Designing a nanobody against MoaD

The target is molybdenum cofactor biosynthesis protein MoaD, a small sulfur carrier, here from an unclassified gammaproteobacterium.

Target sequence: MSTVTVWIPPALRGFVDGAHEMKVEASDVSSALAAVGRDHAGFLNRVLAPDGTLRPLVNIYVDEDNIRELQGLETPLADGRSVAIIPAIAGG

The site combines helical residues, including S30, A34, R38, L44 and N45, with loop residues such as A41, G42 and the stretch from L48 to G52. The binder is a nanobody, numbered sequentially along its chain rather than by an antibody scheme.

Starting design: EVQLVESGGGVVQPGGSLRLSCVASRIIYPILMMAWYRQTPGNQRDWLATIYDDDDKYYADSVKGRFTVSRDNAKNTVYLQMNSLRPEDTALYYCRDILGHYWGQGTLVTVSS

Computed backbone of the complex, before any changes:
């Protein structure tokens, strides 16, 4: 488990009690998303498609790298990494 | 260390119904996204249905109107109600903890005359 910071875009803050960021314990991107969603119903439905893939209009960056260019939701996370959720085209 | 155990499979006539259960154990956290898949020999597992933590539900076109997914959080259990079963629904049915990347071992459903 690593401690990472998840940055929450404005469009999703309503699903996480207004938080701009959350520090979570996670070993990969999917576990970071689970940690955010654990107490915030509806958050995961905005980020993940029903088959478990990242929704097409959502990008996630680990530091400066888009996870679509890495290992996707299984991209491993080291301590101190930043996980930024960036909606494409979404009105946020 | 999550373990998923499917049950409720069996042999049923066309037009019949079955209810599958998926019980999750050894959980440190609540399971947030659960899905059902099925697999026939020689093929990839096909996605069927997903239930989110906010109880929103989605289905593959092949099972819409016939299958219903539901959950009971107090029991860490997800269900798949299968109605109007057809011979082509014969498969090994799996539940999946999407975010935990865990699969069950499967329960066999056979639909035959």
């Amino acid at each position: 488990m690593s401690t990472v910071t998840v940055w929450i875009p404005p469009a999703l803050r309503g699903f996480v009690d207004g938080a701009h960021e959350m520090k979570v314990e996670a070993s990969d991107v999917s576990s970071a998303l689970a940690a955010v969603g654990r107490d915030h119903a509806g958050f995961l439905n905005r980020v993940l498609a029903p088959d478990g893939t990242l929704r097409p209009l959502v990008n996630i960056y680990v530091d400066e790298d888009n996870i679509r260019e890495l290992q996707g939701l299984e991209t491993p996370l080291a301590d101190g990494r930043s996980v930024a959720i960036i909606p494409a085209i979404a009105g946020g | 260390e999550v373990q998923l155990v499917e049950s409720g499979g069996g042999v049923v006539q066309p037009g019949g119904s079955l209810r599958l259960s998926c019980v999750a154990s050894r959980i440190i956290y609540p399971i947030l996204m659960m899905a059902w898949y099925r697999q026939t020999p020689g093929n990839q597992r096909d996605w069927l249905a997903t239930i989110y933590d906010d109880d929103d539900k989605y289905y593959a076109d092949s099972v819409k109107g016939r299958f219903t997914v539901s959950r009971d959080n107090a029991k860490n259990t997800v269900y798949l109600q299968m109605n109007s079963l057809r011979p082509e629904d014969t498969a090994l049915y799996y539940c999946r903890d999407i975010l935990g990347h865990y699969w069950g071992q499967g329960t066999l459903v056979t639909v035959s005359s």

All structures and binding effects here are computed, not measured, and may be mistaken. Swaps always refer to the binder, whose three recognition loops are CDR1, CDR2 and CDR3.

We begin in CDR1 with Y29L and L32K. Y29 rests against target R38, and L32 against target A34, R38 and L44. With these swaps, the complex is predicted to weaken. L29 only grazes R38, while K32 hydrogen-bonds to the backbone of target G37 and R38 but leaves A34. The new bonds may not repay the lost packing, and we keep the starting design.

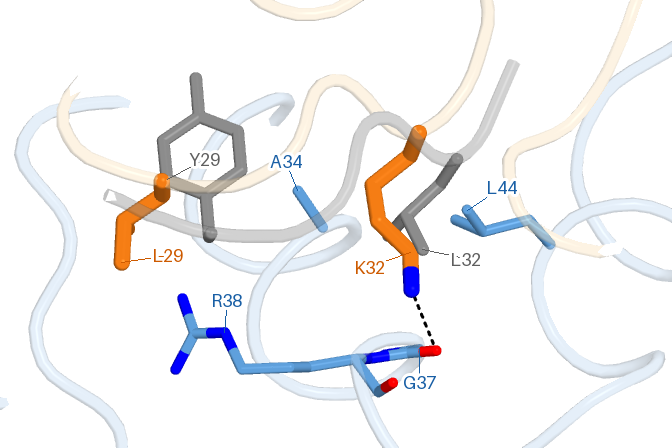
Binder swaps L32K and Y29L near target A34, G37, R38 and L44, with old side chains gray, new ones orange and target residues blue. Here and below, any dashes link polar atoms that lie close in one sampled model; a bond that most other predictions lack is treated as absent in the text.

Next come P30Y and M33N in CDR1, with L99A in CDR3. P30 touches target R38, and M33 touches target L44 and L48. L99 lies against target A34, L44 and L48, and its backbone bonds to target S30. Set against the starting design, this mutant has superior predicted binding, and all three swaps are kept. Y30 makes no steady contact, N33 retains L44, A99 retains the S30 bond, and binder L32 leaves the target. Meanwhile, binder W47 and D53 gain hydrogen bonds to the backbone of target P50 and G42, respectively. Smaller side chains at 33 and 99 may let the binder settle differently, though no single swap can be credited.

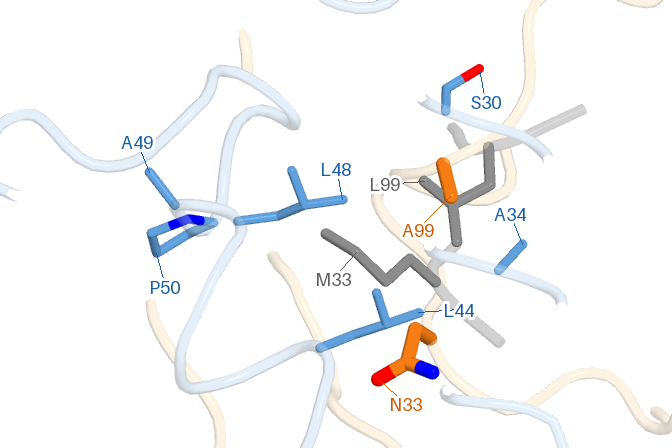
Binder swaps L99A and M33N near target S30, A34, L44 and L48.

Now take A35F in CDR1, with D54N and Y58F in CDR2. A35 grazes target P50, Y58 packs against it, and D54 touches target G42 and hydrogen-bonds to target N45. Carrying these swaps, the nanobody is predicted to bind far more weakly than the best design so far. No reliable bound arrangement emerges, so there are no new contacts to read. Crowding by F35 is one possible cause among several.

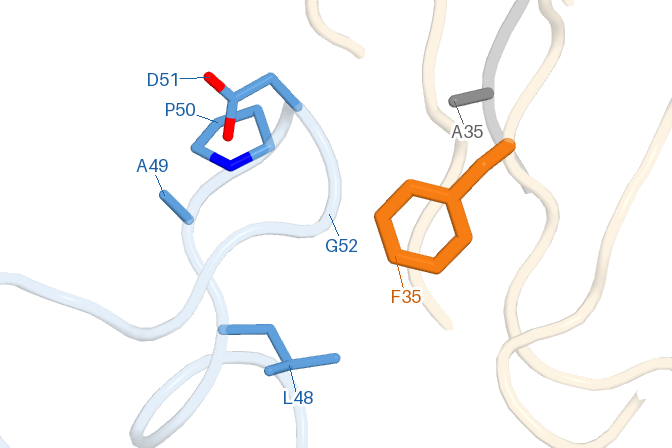
Binder swap A35F beside the target loop from L48 to G52.

D53N and K57T both lie in CDR2. D53 touches target A41 and bonds to the backbone of target G42, while K57 has no lasting contact. With this pair, the modelled complex strengthens, and both swaps are carried forward. N53 adds a bond to the backbone of target G37, binder D54 gains packing on target A41 and N45, and T57 stays clear. Unlike a charged aspartate, asparagine can donate hydrogen bonds to backbone carbonyls, which plausibly helps, although T57 may also contribute.

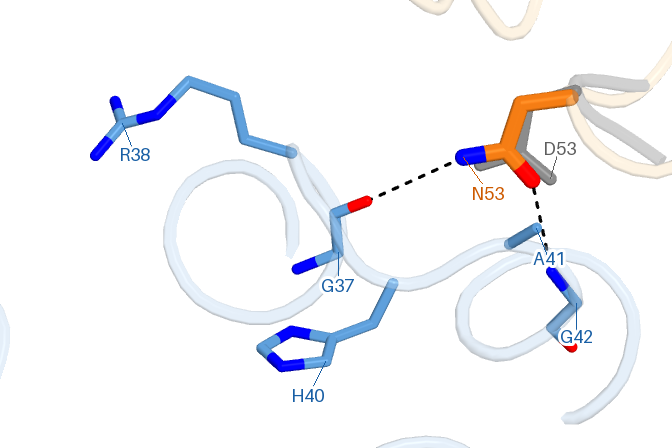
Binder swap D53N near target G37, A41 and G42.

The next mutant combines Y29Q, N53Y and A99M, one in each loop. Y29 by now has no steady contact, N53 bonds to target G37 and G42, and A99 touches target A34 and bonds to target S30. Against the best design so far, its predicted binding is far inferior, with no dependable placement on the target. Added bulk at 53 or 99 could be responsible.

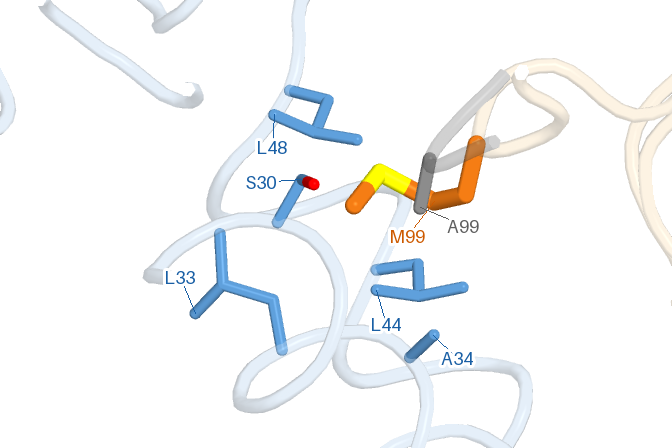
Binder swap A99M near target S30, A34, L44 and L48.

Consider N53Y alone, replacing the asparagine that sits on target A41 and bonds to the neighboring backbone. Carrying it, the nanobody is expected to be a far weaker binder, and it finds no convincing pose. This swap is therefore enough to produce a loss like the previous one. A large ring probably cannot fit where the short amide does.

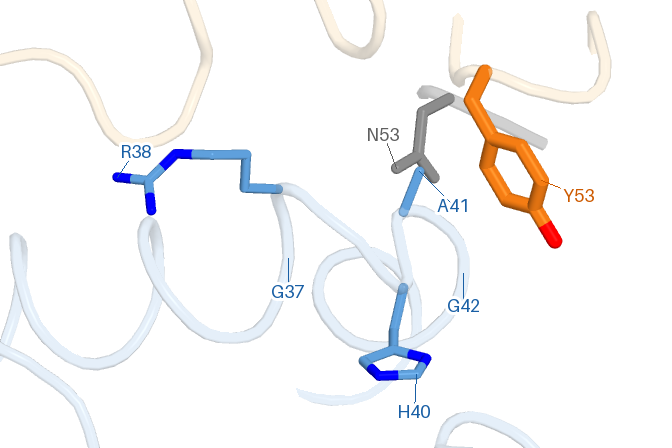
Binder swap N53Y near target G37, A41 and G42.

Y52L changes the best-connected residue of CDR2. Y52 packs against target L44, N45 and P50, and hydrogen-bonds to target R55 and the backbone of target L48 and A49. Owing to Y52L, the complex is predicted to weaken sharply, and its geometry becomes uncertain. Leucine is hydrophobic, but it lacks the flat ring and hydroxyl that seem to let tyrosine pack and bond at once.

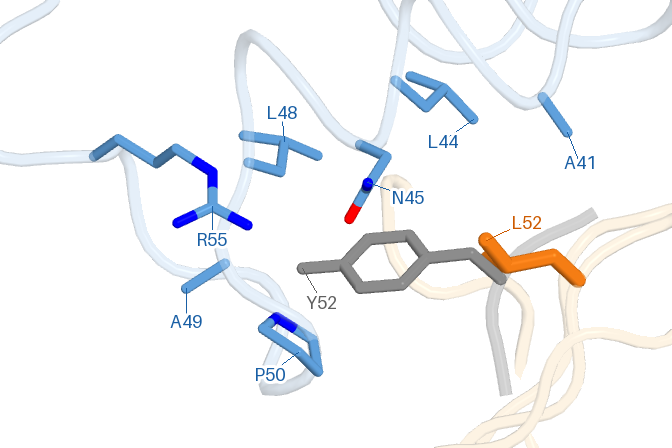
Binder swap Y52L near target L44, N45, L48, A49, P50 and R55.

N53S puts a shorter polar residue in place of the asparagine linking target G37 and G42. Compared with the best design so far, its computed binding is inferior. S53 keeps the G42 bond but loses G37 and target A41, and binder D54 loses its packing on target A41 and N45. Serine apparently fits but cannot span both backbone sites.

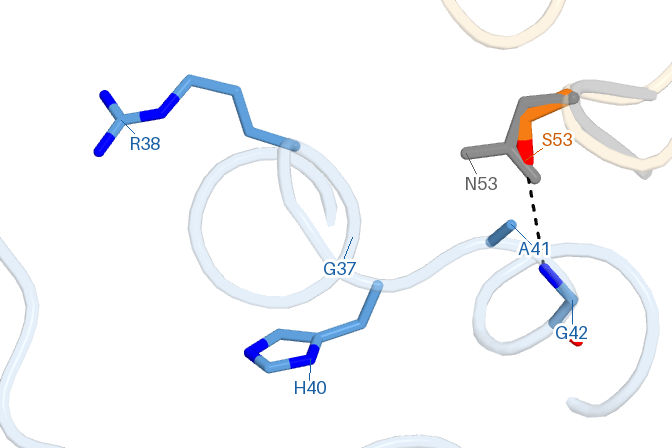
Binder swap N53S near target G37, A41 and G42.

I31N in CDR1 is paired with Y52T. I31 only brushes target R38, whereas Y52 holds its network from target L44 to R55. Carrying both swaps, the nanobody is predicted to bind far more weakly and has no trustworthy pose. Given the leucine result, losing Y52 is the likelier cause, though I31N is not tested separately.

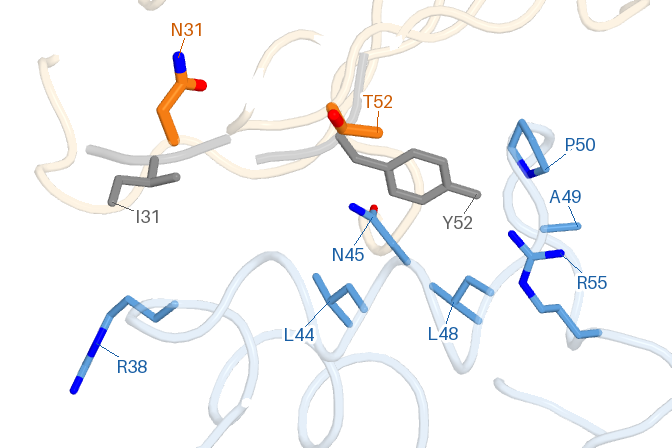
Binder swaps Y52T and I31N near target R38, L44, P50 and R55.

Y29W and Y58Q replace two tyrosines, the first without steady contact and the second lying against target P50. With these swaps, the modelled complex weakens greatly and cannot be placed with confidence. Aromatic rings pack well against proline, so glutamine may give up useful support, but W29 could also be at fault.

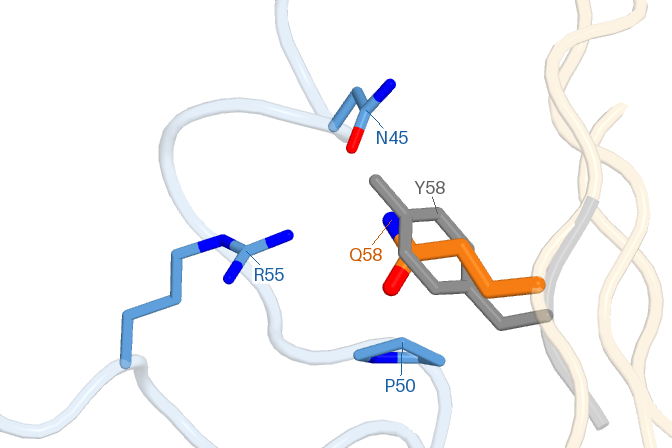
Binder swap Y58Q near target N45, P50 and R55.

D54R replaces an aspartate that nestles against target A41, G42 and N45 and hydrogen-bonds to N45. Set against the best design so far, its predicted binding is far inferior, with no settled arrangement. Arginine is much longer, reverses the charge and cannot accept a hydrogen bond with its side chain, and any of these might matter.

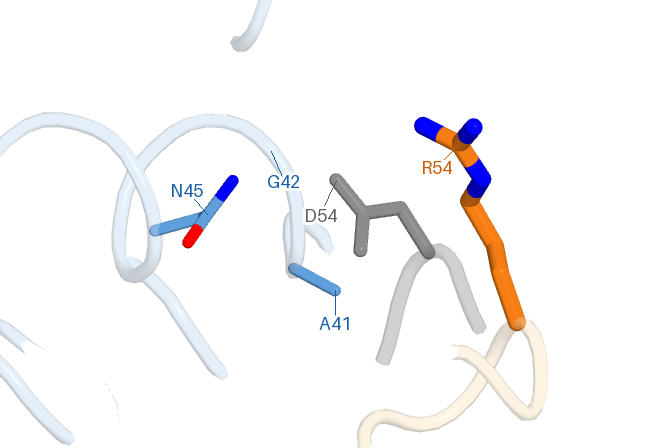
Binder swap D54R near target A41, G42 and N45.

Now combine A35V, N53S and D54P. A35 skims target P50, while N53 and D54 bond to target G37, G42 and N45. Carrying all three, the nanobody is expected to bind far more weakly, and no clear pose emerges. N53S alone costs less, so the other swaps probably add to the damage, perhaps because proline removes a bonding side chain and constrains the loop.

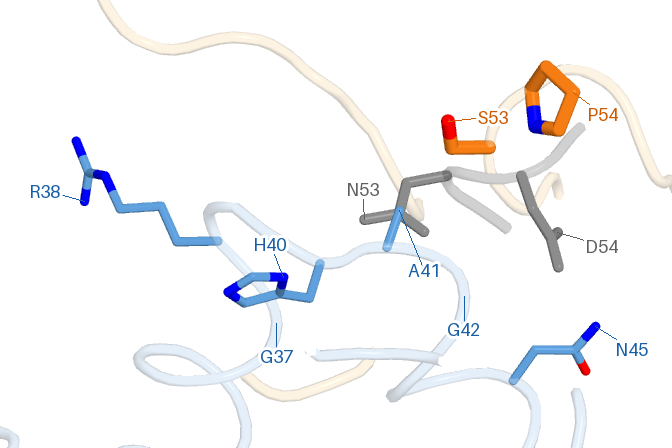
Binder swaps N53S and D54P near target G37, A41, G42 and N45.

T50V and D54N are both close matches in shape. Binder T50 touches target P50 and bonds to its backbone, and D54 bonds to target N45. With this pair, the complex is predicted to weaken greatly, leaving the pose in doubt. Valine lacks threonine's hydroxyl and asparagine lacks aspartate's charge, so polar chemistry seems to matter, though we cannot say at which position.

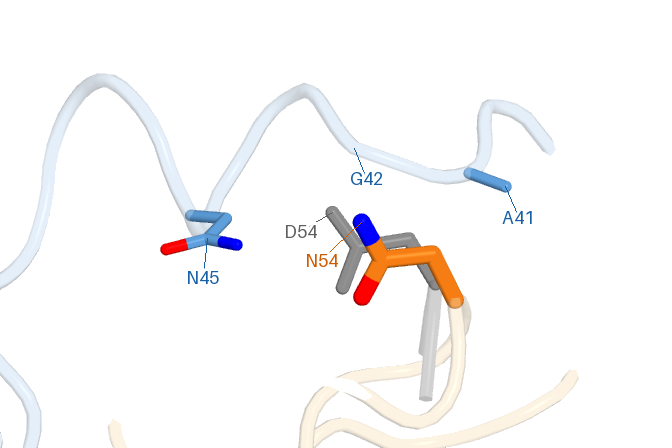
Binder swap D54N near target A41, G42 and N45, with the mutant laid onto the earlier design's pose.

Y29D alone changes a CDR1 residue that has no lasting target contact. Compared with the best design so far, its predicted binding is superior, and the swap is kept. D29 makes no steady contact either, and binder D54 loses its packing on target N45. The contacts do not explain this gain.

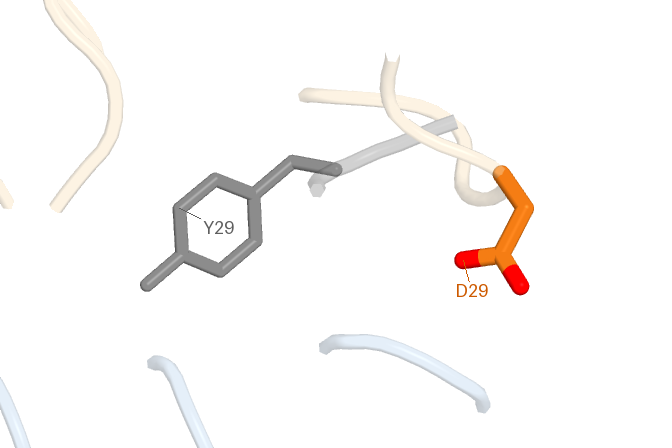
Binder swap Y29D, with the old binder laid onto the new pose and no target residue near enough to draw.

Y30P, N33I and A99L restore two starting residues and make position 33 hydrophobic again. At this stage, binder Y30 touches target R38, N33 touches target L44, and A99 touches target A34. Carrying these swaps, the nanobody is predicted to be a far weaker binder. P30 only grazes R38, but I33 and L99 both pack against target L44 and L48, and binder L32 rejoins the interface. However, binder Y52 loses its bond to target R55, and binder N53 loses target A41 and G42. The extra hydrophobic packing seems to come at the expense of CDR2's fit.

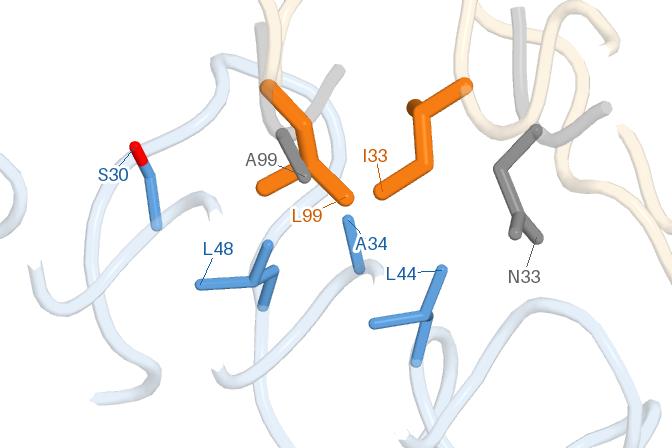
Binder swaps A99L and N33I near target S30, A34, L44 and L48.

Y52N and N53Y exchange two neighbors, the tyrosine lying on target L44, N45 and P50 and the asparagine bonded to target G37 and G42. Owing to this exchange, the modelled complex weakens greatly and has no reliable pose. As the single swaps suggest, each side chain probably suits only its own spot.

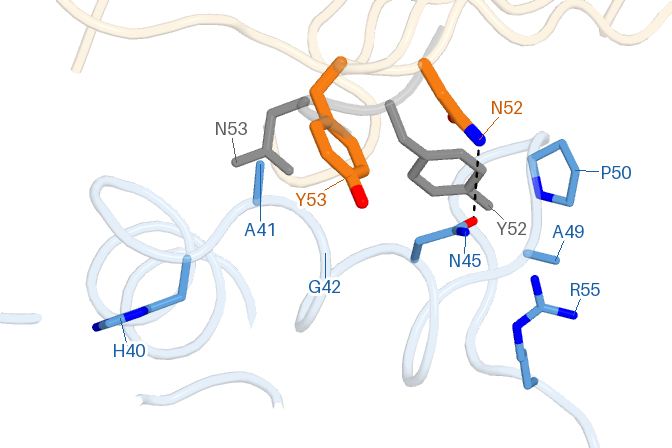
Binder swaps Y52N and N53Y near target A41, G42, N45, P50 and R55.

The best design overall carries Y29D, P30Y, M33N, D53N, K57T and L99A. It is predicted to bind far better than the starting design, with a confidently modelled interface.

Final design: EVQLVESGGGVVQPGGSLRLSCVASRIIDYILNMAWYRQTPGNQRDWLATIYNDDDTYYADSVKGRFTVSRDNAKNTVYLQMNSLRPEDTALYYCRDIAGHYWGQGTLVTVSS

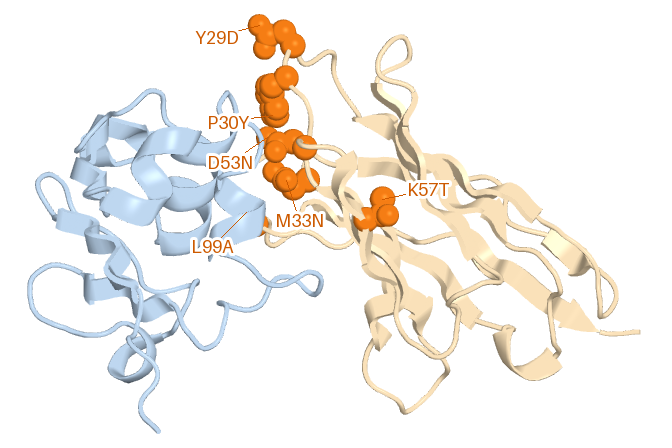
The whole final complex, with the target pale blue, the binder pale orange and side chains that differ from the start as orange spheres.

For this target, the predictions favor an interface carried by CDR2. The clearest preferences are tyrosine at binder 52, to pack and bond between target L44 and R55, asparagine at 53, to bridge the backbone of target G37 and G42, and aspartate at 54, beside target N45. Binder W47, T50 and Y58 surround target P50, and the evidence for keeping the hydroxyl at 50 and tyrosine at 58 comes only from combined swaps. Binder D56 and H101 add hydrogen bonds to target N45 and S30, respectively, but are untested.

Around this core, the predictions favor Y30, N33 and A99 as a group, and aspartate over tyrosine at 29. They argue against replacing Y52, putting bulky side chains at 53 or 54, and adding hydrophobic packing at 33 and 99 that costs CDR2 its hydrogen bonds.